A minibinder for an Activator of Hsp90 ATPase homologue domain

The starting design is a helical minibinder of 92 residues. Its target is the Activator of Hsp90 ATPase homologue 1/2-like C-terminal domain-containing protein from the Terrabacteria group. All structures and binding outcomes here come from computation, and none is measured.

Target: MTRDAIVHEVIYPHPVWKVWRALTDSTALAEWLMPNDFQPRLGHRFTFRRDQGNDWKGIVDCEVVEIIEPRRLAYTWQGRGLEFPATLVTFVLEPVENGTRLRLEHTGFRAGGPKFLAIRDILDSGWGSNVLRRRLPELLDRWGELSEGKANS

Starting design: ESLIDQALSKLIQMKNPETSKKEKEKLKKEIKKLIKKMDKKDRKVINFALNILIASGDSKNKKEFKTKFSEPGPLKDISEIENILDFLVKMN

Co-folded model of the target and the binder:
């Protein structure tokens, strides 16, 4: 592991298909990560936004560069209007005895120089605190109770 | 160390749960001074960092932030950045 990478691993007590759906359903992503127009399609360009709607503030430009359902998803990540290179967000899912291991890697910060390494630290804290360890598992728990009907569509 | 690096380092320190409220207020004042000296390009970076911290934060703070700071449009001046920073320190 290099010092320029963000790496987090979490085990969720949920099957792989459920975690995969949370990574690839735009409504789910909006709940645990950020409002977006994601589609699970190679080459799809989308954004994450601070708020829903056409809000200019805090926009991240993204492109899906790898998708191997239900195991692997990667997309580029670049703050709009900032002079930093695109970084890469990669999710890898592995079935394990107690559920699913999710590994997040967010890489590419070294190319942006020292300023971007400080941004990496802020992003590292964001991924590791509420997003992966509270919001996502809470969604997965709630989703299991609500998802047998129309939510899958 | 550049002005932006200093400001971002202080933001990380301010986010640390072990940092006291008194220390967070001191860091806030220091960050505001640094922001005033930055060029517009670096201020956009600080604003982006603040929005990431809000987006990844507690759901309650995220909801309150949306209520108070939902005006659309580009970053107009540094008072906008300073107000978001005040919000972050207040909400802890």
């Amino acid at each position: 592991m290099t010092r320029d990478a963000i790496v987090h691993e979490v085990i969720y007590p949920h099957p792989v298909w459920k975690v995969w759906r949370a990574l690839t359903d735009s409504t789910a992503l909006a709940e645990w990560l950020m409002p977006n127009d994601f589609q699970p399609r190679l080459g799809h360009r989308f954004t994450f936004r601070r708020d829903q709607g056409n809000d200019w503030k805090g926009i991240v430009d993204c492109e899906v560069v790898e998708i191997i359902e239900p195991r692997r998803l990667a997309y580029t990540w670049q703050g709009r209007g900032l002079e930093f290179p695109a970084t890469l967000v990669t999710f890898v899912l592995e079935p394990v005895e107690n559920g699913t291991r999710l590994r997040l890697e967010h890489t590419g910060f070294r190319a942006g120089g020292p300023k971007f390494l400080a941004i990496r630290d802020i992003l590292d804290s964001g991924w590791g605190s509420n997003v992966l360890r509270r919001r996502l598992p809470e969604l997965l728990d709630r989703w299991g109770e609500l998802s047998e009907g129309k939510a899958n569509s | 160390e550049s002005l932006i690096d200093q400001a971002l380092s202080k933001l990380i320190q301010m986010k640390n749960p072990e940092t006291s409220k008194k220390e967070k207020e001191k860091l806030k004042k220091e960050i505001k001074k640094l922001i005033k000296k930055m060029d517009k390009k670096d201020r956009k970076v600080i604003n982006f960092a603040l929005n990431i911290l809000i987006a990844s934060g507690d759901s309650k703070n995220k909801k309150e932030f949306k209520t108070k700071f939902s005006e659309p449009g580009p970053l107009k001046d540094i008072s906008e950045i300073e107000n978001i920073l005040d919000f972050l320190v207040k909400m802890n």

The binder's third helix supplies the middle of the interface, setting V45, F48, I52 and L53 against a nonpolar target surface that includes W77, L82, F84, I119, I122 and L123. From its first helix, I4, L8 and I12 lie along the target helix bearing K115 and I122. At the rim, binder K41 and D42 form salt bridges with target E83 and K115, respectively. Each round changes the parent sequence, meaning the best design so far.

Round 1. What is the call on I52S: keep, cut or indifferent? Result: Cut; predicted binding worsens. In the third helix, I52 nestles against target W77 and L123, whereas serine only grazes L123. A small polar side chain probably leaves this greasy patch poorly filled.

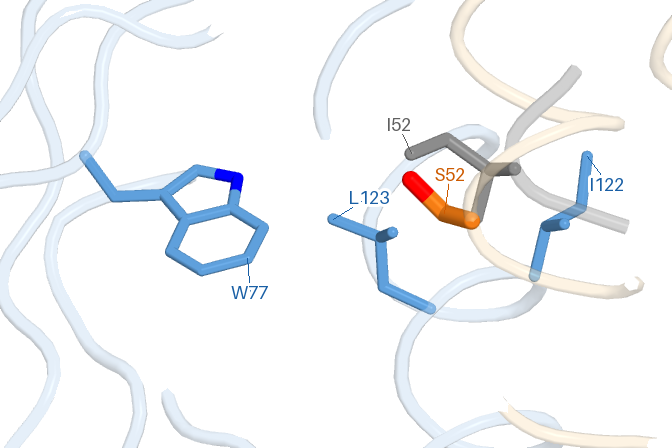
I52S near target W77, I122 and L123, with the old side chain gray, the new one orange and target residues blue. The close-ups each come from a single predicted structure, whose polar contacts are dashed; the text goes by what most predictions agree on, which may be fewer bonds.

Round 2. Does D58E/K62R improve complementarity with the target? Result: Yes, modelled binding improves, and the pair enters the parent sequence. Loop position 58 brushes target N130 and R134 with either acid. In the fourth helix, R62 rests against target R135, where lysine was merely nearby. Arginine's flat end group can stack on another despite their like charges, which may help, but neither substitution is tested alone.

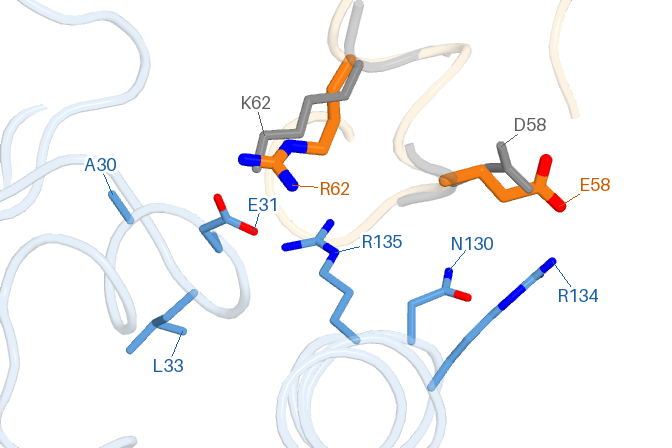
D58E/K62R with target E31, N130, R134 and R135.

Round 3. Is A55M expected to enhance or reduce affinity? Result: It is expected to do neither, and is not kept. This third-helix position trades contact with target M34 for R50, retaining its backbone hydrogen bond to target R135. One contact may simply offset the other.

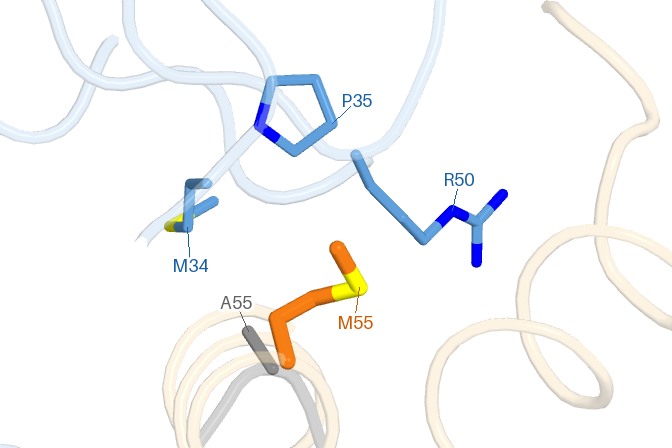
A55M beside target M34, P35 and R50.

Round 4. Would R62K/I84V tighten or loosen the grip on the target? Result: Loosen it, the prediction says, so both are dropped. Lysine gives up the packing against target R135 while remaining near its positive charge. Position 84, in the fifth helix, has no lasting target contact either way. This fits round 2, although valine could also disturb the binder's own packing.

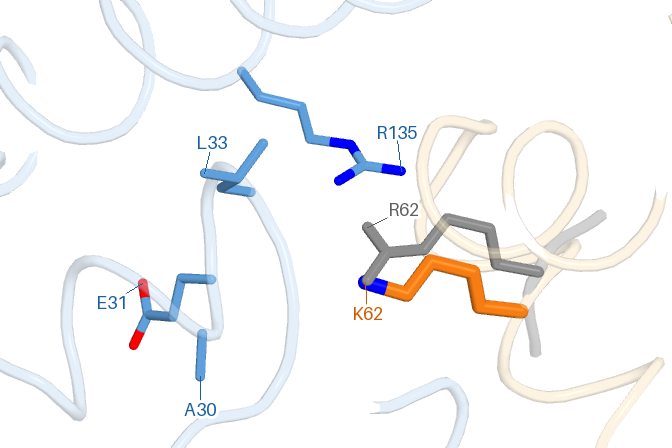
R62K near target A30, E31, L33 and R135.

Round 5. Does K44N/S70M/E80T undermine what the parent sequence does well? Result: Yes, predicted binding falls, and the parent stays. Third-helix position 44 skims target G81 and L82 before and after. Loop residue M70 adds a faint touch of target D51 to one with R50. Fifth-helix position 80 has no stable contact in either design. These contacts do not explain the decline.

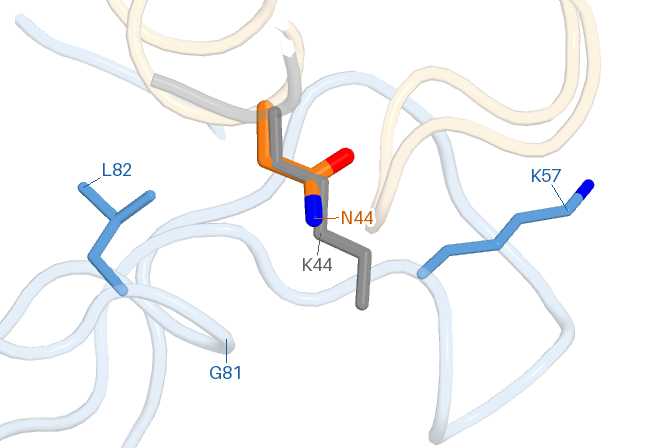
K44N beside target K57, G81 and L82.

Round 6. Keep, cut or indifferent on A55V? Result: Indifferent; computed binding is flat, so alanine remains. Valine holds on to target M34 and R135 and adds R50, while binder F48 loses target W77. The site seems to accept extra bulk without rewarding it.

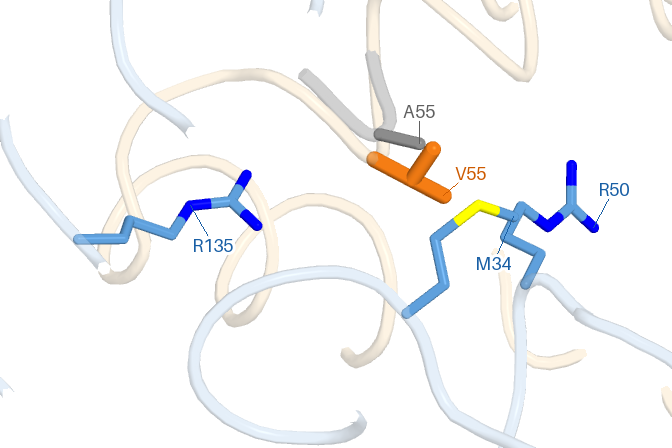
A55V with target M34, R50 and R135.

Round 7. Does F48Y/I84M make a better fit with the target? Result: Yes, predicted binding improves, and both carry forward. In the third helix, F48 lies against target G58, V60, W77, G79 and L82. Tyrosine retains the last two, reaches target I119 and hydrogen-bonds to W77, while M84 just brushes target R50. A ring with a polar tip plausibly suits this pocket, though the gain belongs to the pair.

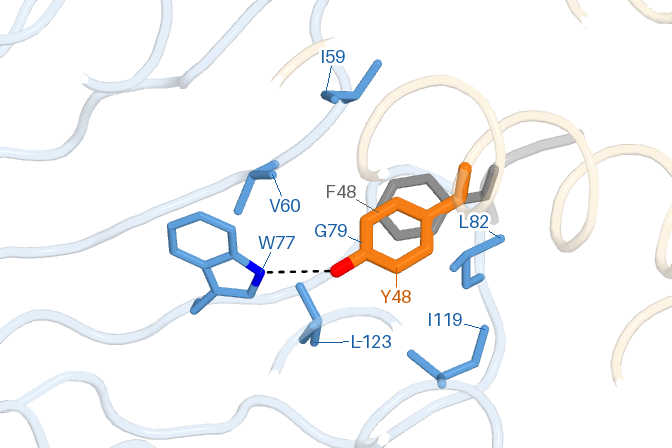
F48Y among target W77, G79, L82 and I119.

Round 8. Should D5V raise or lower affinity? Result: It is expected to raise it, and joins the parent sequence. In the first helix, aspartate hardly meets target K115, whereas valine sits against it. Lysine's long hydrocarbon stem may make a nonpolar neighbour more useful than a loosely placed opposite charge. Binder R62 also gains a hydrogen bond to the backbone of target L33.

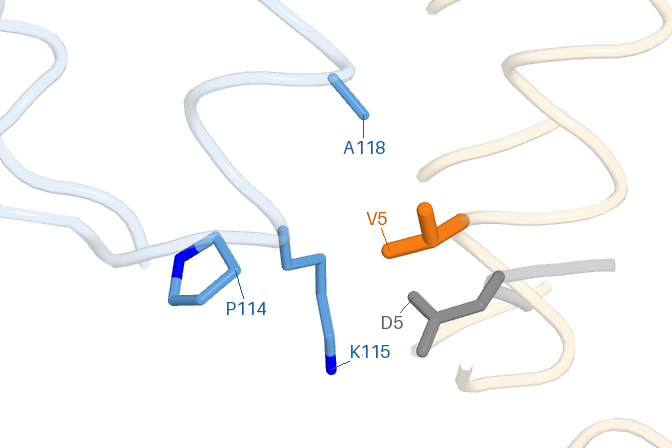
D5V beside target P114, K115 and A118.

Round 9. Would R62E/F69Y make the grip tighter or looser? Result: Likely neither, by prediction, and the parent stands. Glutamate loses arginine's packing on target R135 and its hydrogen bonds to the backbone of target A30, E31 and L33. Loop position 69 loses its backbone bond to target R50. Removing the repulsion from R135 may compensate, so arginine does not appear essential.

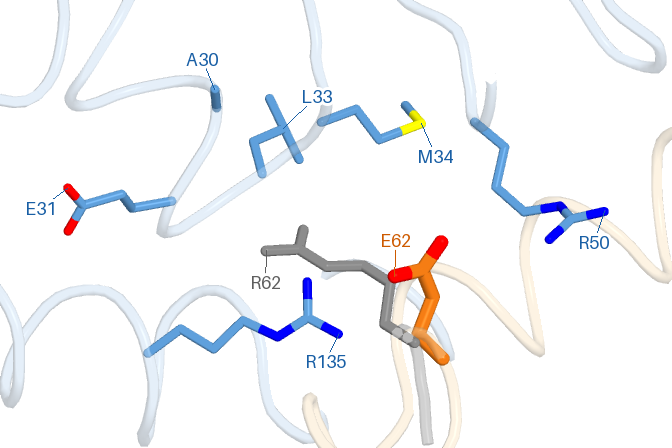
R62E near target A30, E31, L33 and R135.

Round 10. Does F69S undercut the parent sequence? Result: No, it keeps pace in the model, but is not adopted. The backbone bond to target R50 disappears again, while binder I54 moves against that residue. The ring at position 69 looks dispensable.

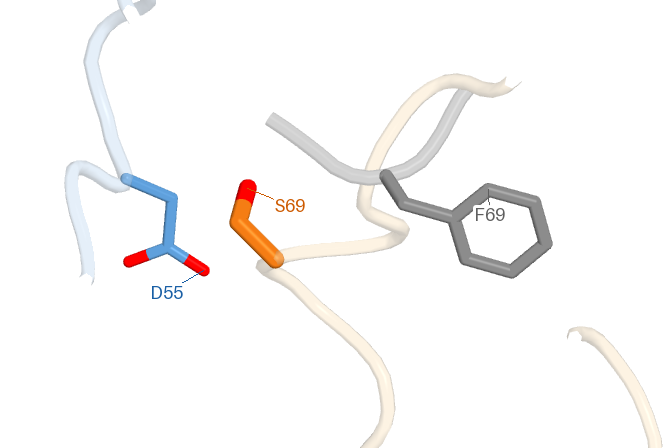
F69S near target D55, with the old binder laid onto the new pose.

Round 11. What is the verdict on G57S? Result: Cut; predicted binding is far worse. G57, in the loop after the third helix, makes a backbone hydrogen bond to target R135. With serine, no reliable bound arrangement emerges. The turn may need a backbone shape that glycine adopts easily, or lack room for a side chain.

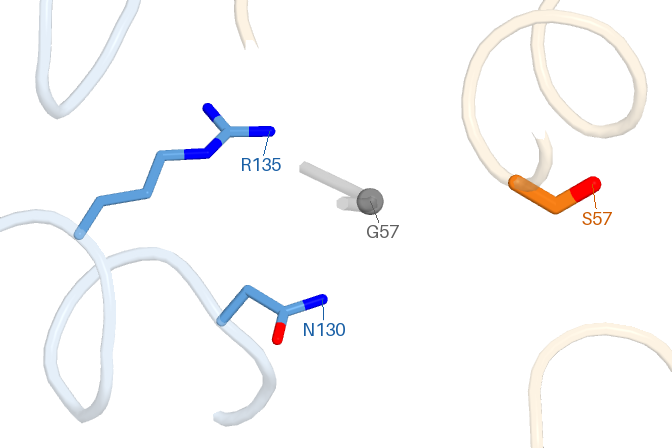
G57S near target N130 and R135, with the variant laid onto the earlier design's pose.

Round 12. Does K15E/N47D/S56E improve complementarity? Result: No, modelled binding is about the same, and none is kept. At the end of the third helix, position 56 shifts from target G126 and S129 to M34, V131 and R135, still bonding to N130. E15 in the first helix and D47 in the third find no lasting partner. Binder I52 exchanges target I122 and L123 for M34, suggesting a rearrangement without net benefit.

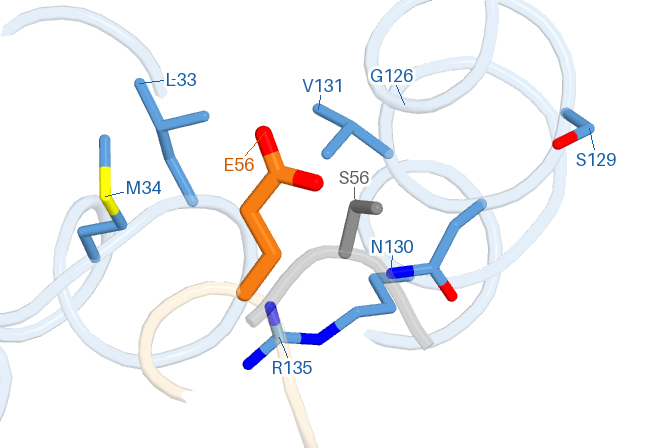
S56E among target M34, G126, N130, V131 and R135.

Round 13. Is L11A/N51F affinity-enhancing or affinity-reducing? Result: It is expected to be neither, so the parent is unchanged. First-helix A11 loses leucine's light touch on target I122. Third-helix F51 settles against target R50 and I59, where asparagine only skimmed R50. Binder F65 loses target R50, and R62 loses bonds to target A30 and L33, perhaps cancelling the gain.

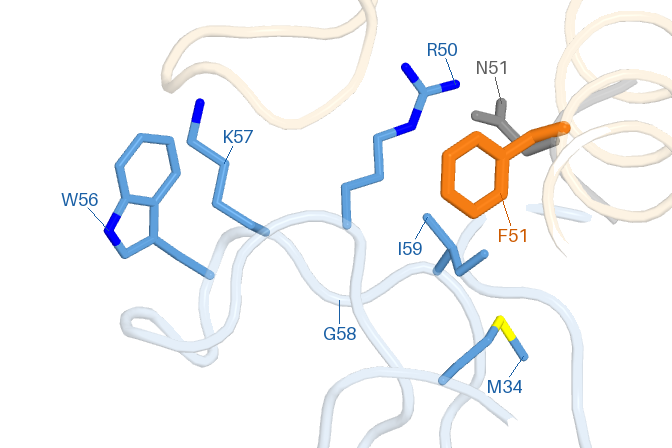
N51F near target M34, R50 and I59.

Round 14. Would N47I/A55M/G73N tighten or loosen the grip? Result: Tighten it, according to the model, and all three carry forward. M55 now spans target M34 and R50 and preserves the backbone bond to R135. Neither I47 nor loop residue N73 holds a target contact. Because A55M alone is neutral in round 3, the gain may depend on its companions or the newer parent.

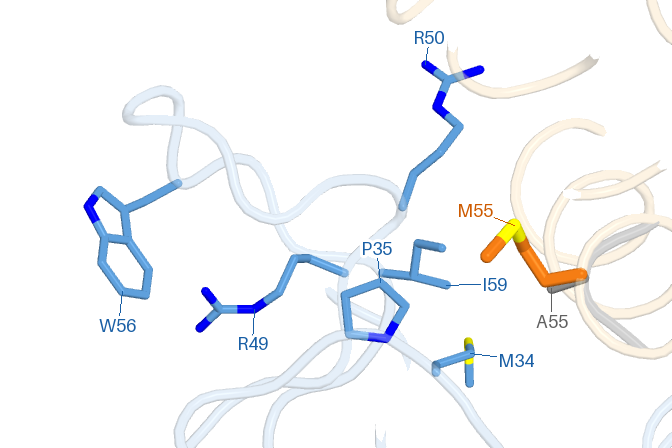
A55M beside target M34, P35 and R50.

Round 15. Does K41Q undermine the parent's strengths? Result: No, predicted binding keeps pace, though lysine stays. Early in the third helix, glutamine still leans on target E83 but forfeits the salt bridge. That rim charge pair probably contributes little.

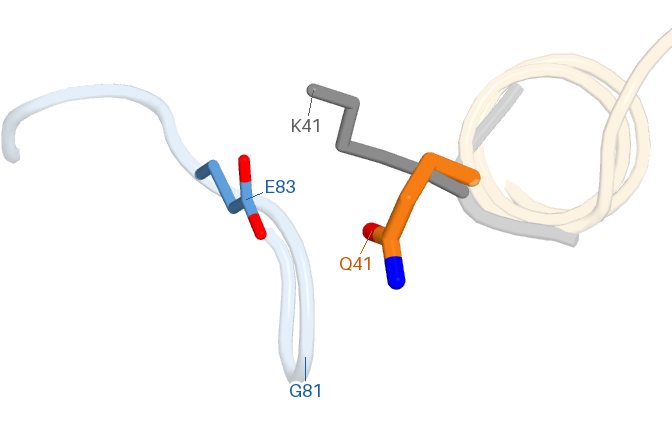
K41Q beside target G81 and E83.

The best design comes from round 14 and carries D5V/N47I/F48Y/A55M/D58E/K62R/G73N/I84M. It is predicted to bind far better than the starting design, with a confidently modelled interface.

Final design: ESLIVQALSKLIQMKNPETSKKEKEKLKKEIKKLIKKMDKKDRKVIIYALNILIMSGESKNRKEFKTKFSEPNPLKDISEIENMLDFLVKMN

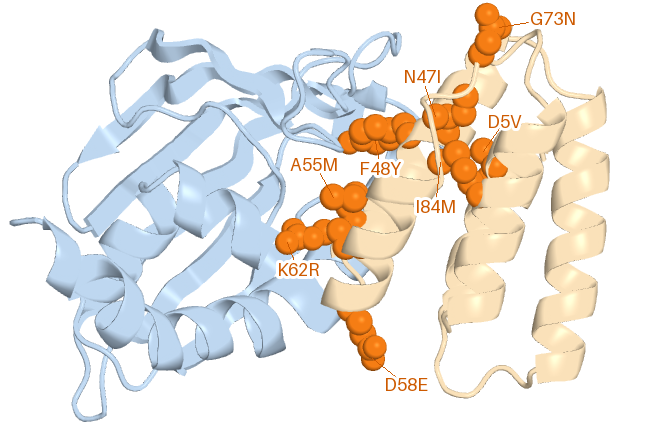
The final complex, with the target pale blue, the binder pale orange and side chains that differ from the start as orange spheres.

What does this target want from a binder? The predictions favor a nonpolar core, with binder I52 against target I122 and L123, flanked by L8, I12, V45 and L53, which are not varied here. They favor valine at position 5 against target K115, and glycine at 57 beside target R135. With less certainty, since these arrive in combinations, they favor Y48 bonding to target W77, M55 across target M34 and R50, and E58 and R62 beside target R134 and R135. Positions 41 and 69 tolerate the changes tried, and added bulk at 51 or 55 does not guarantee a gain. The clearest things to avoid are a small polar residue at 52 and a side chain at 57.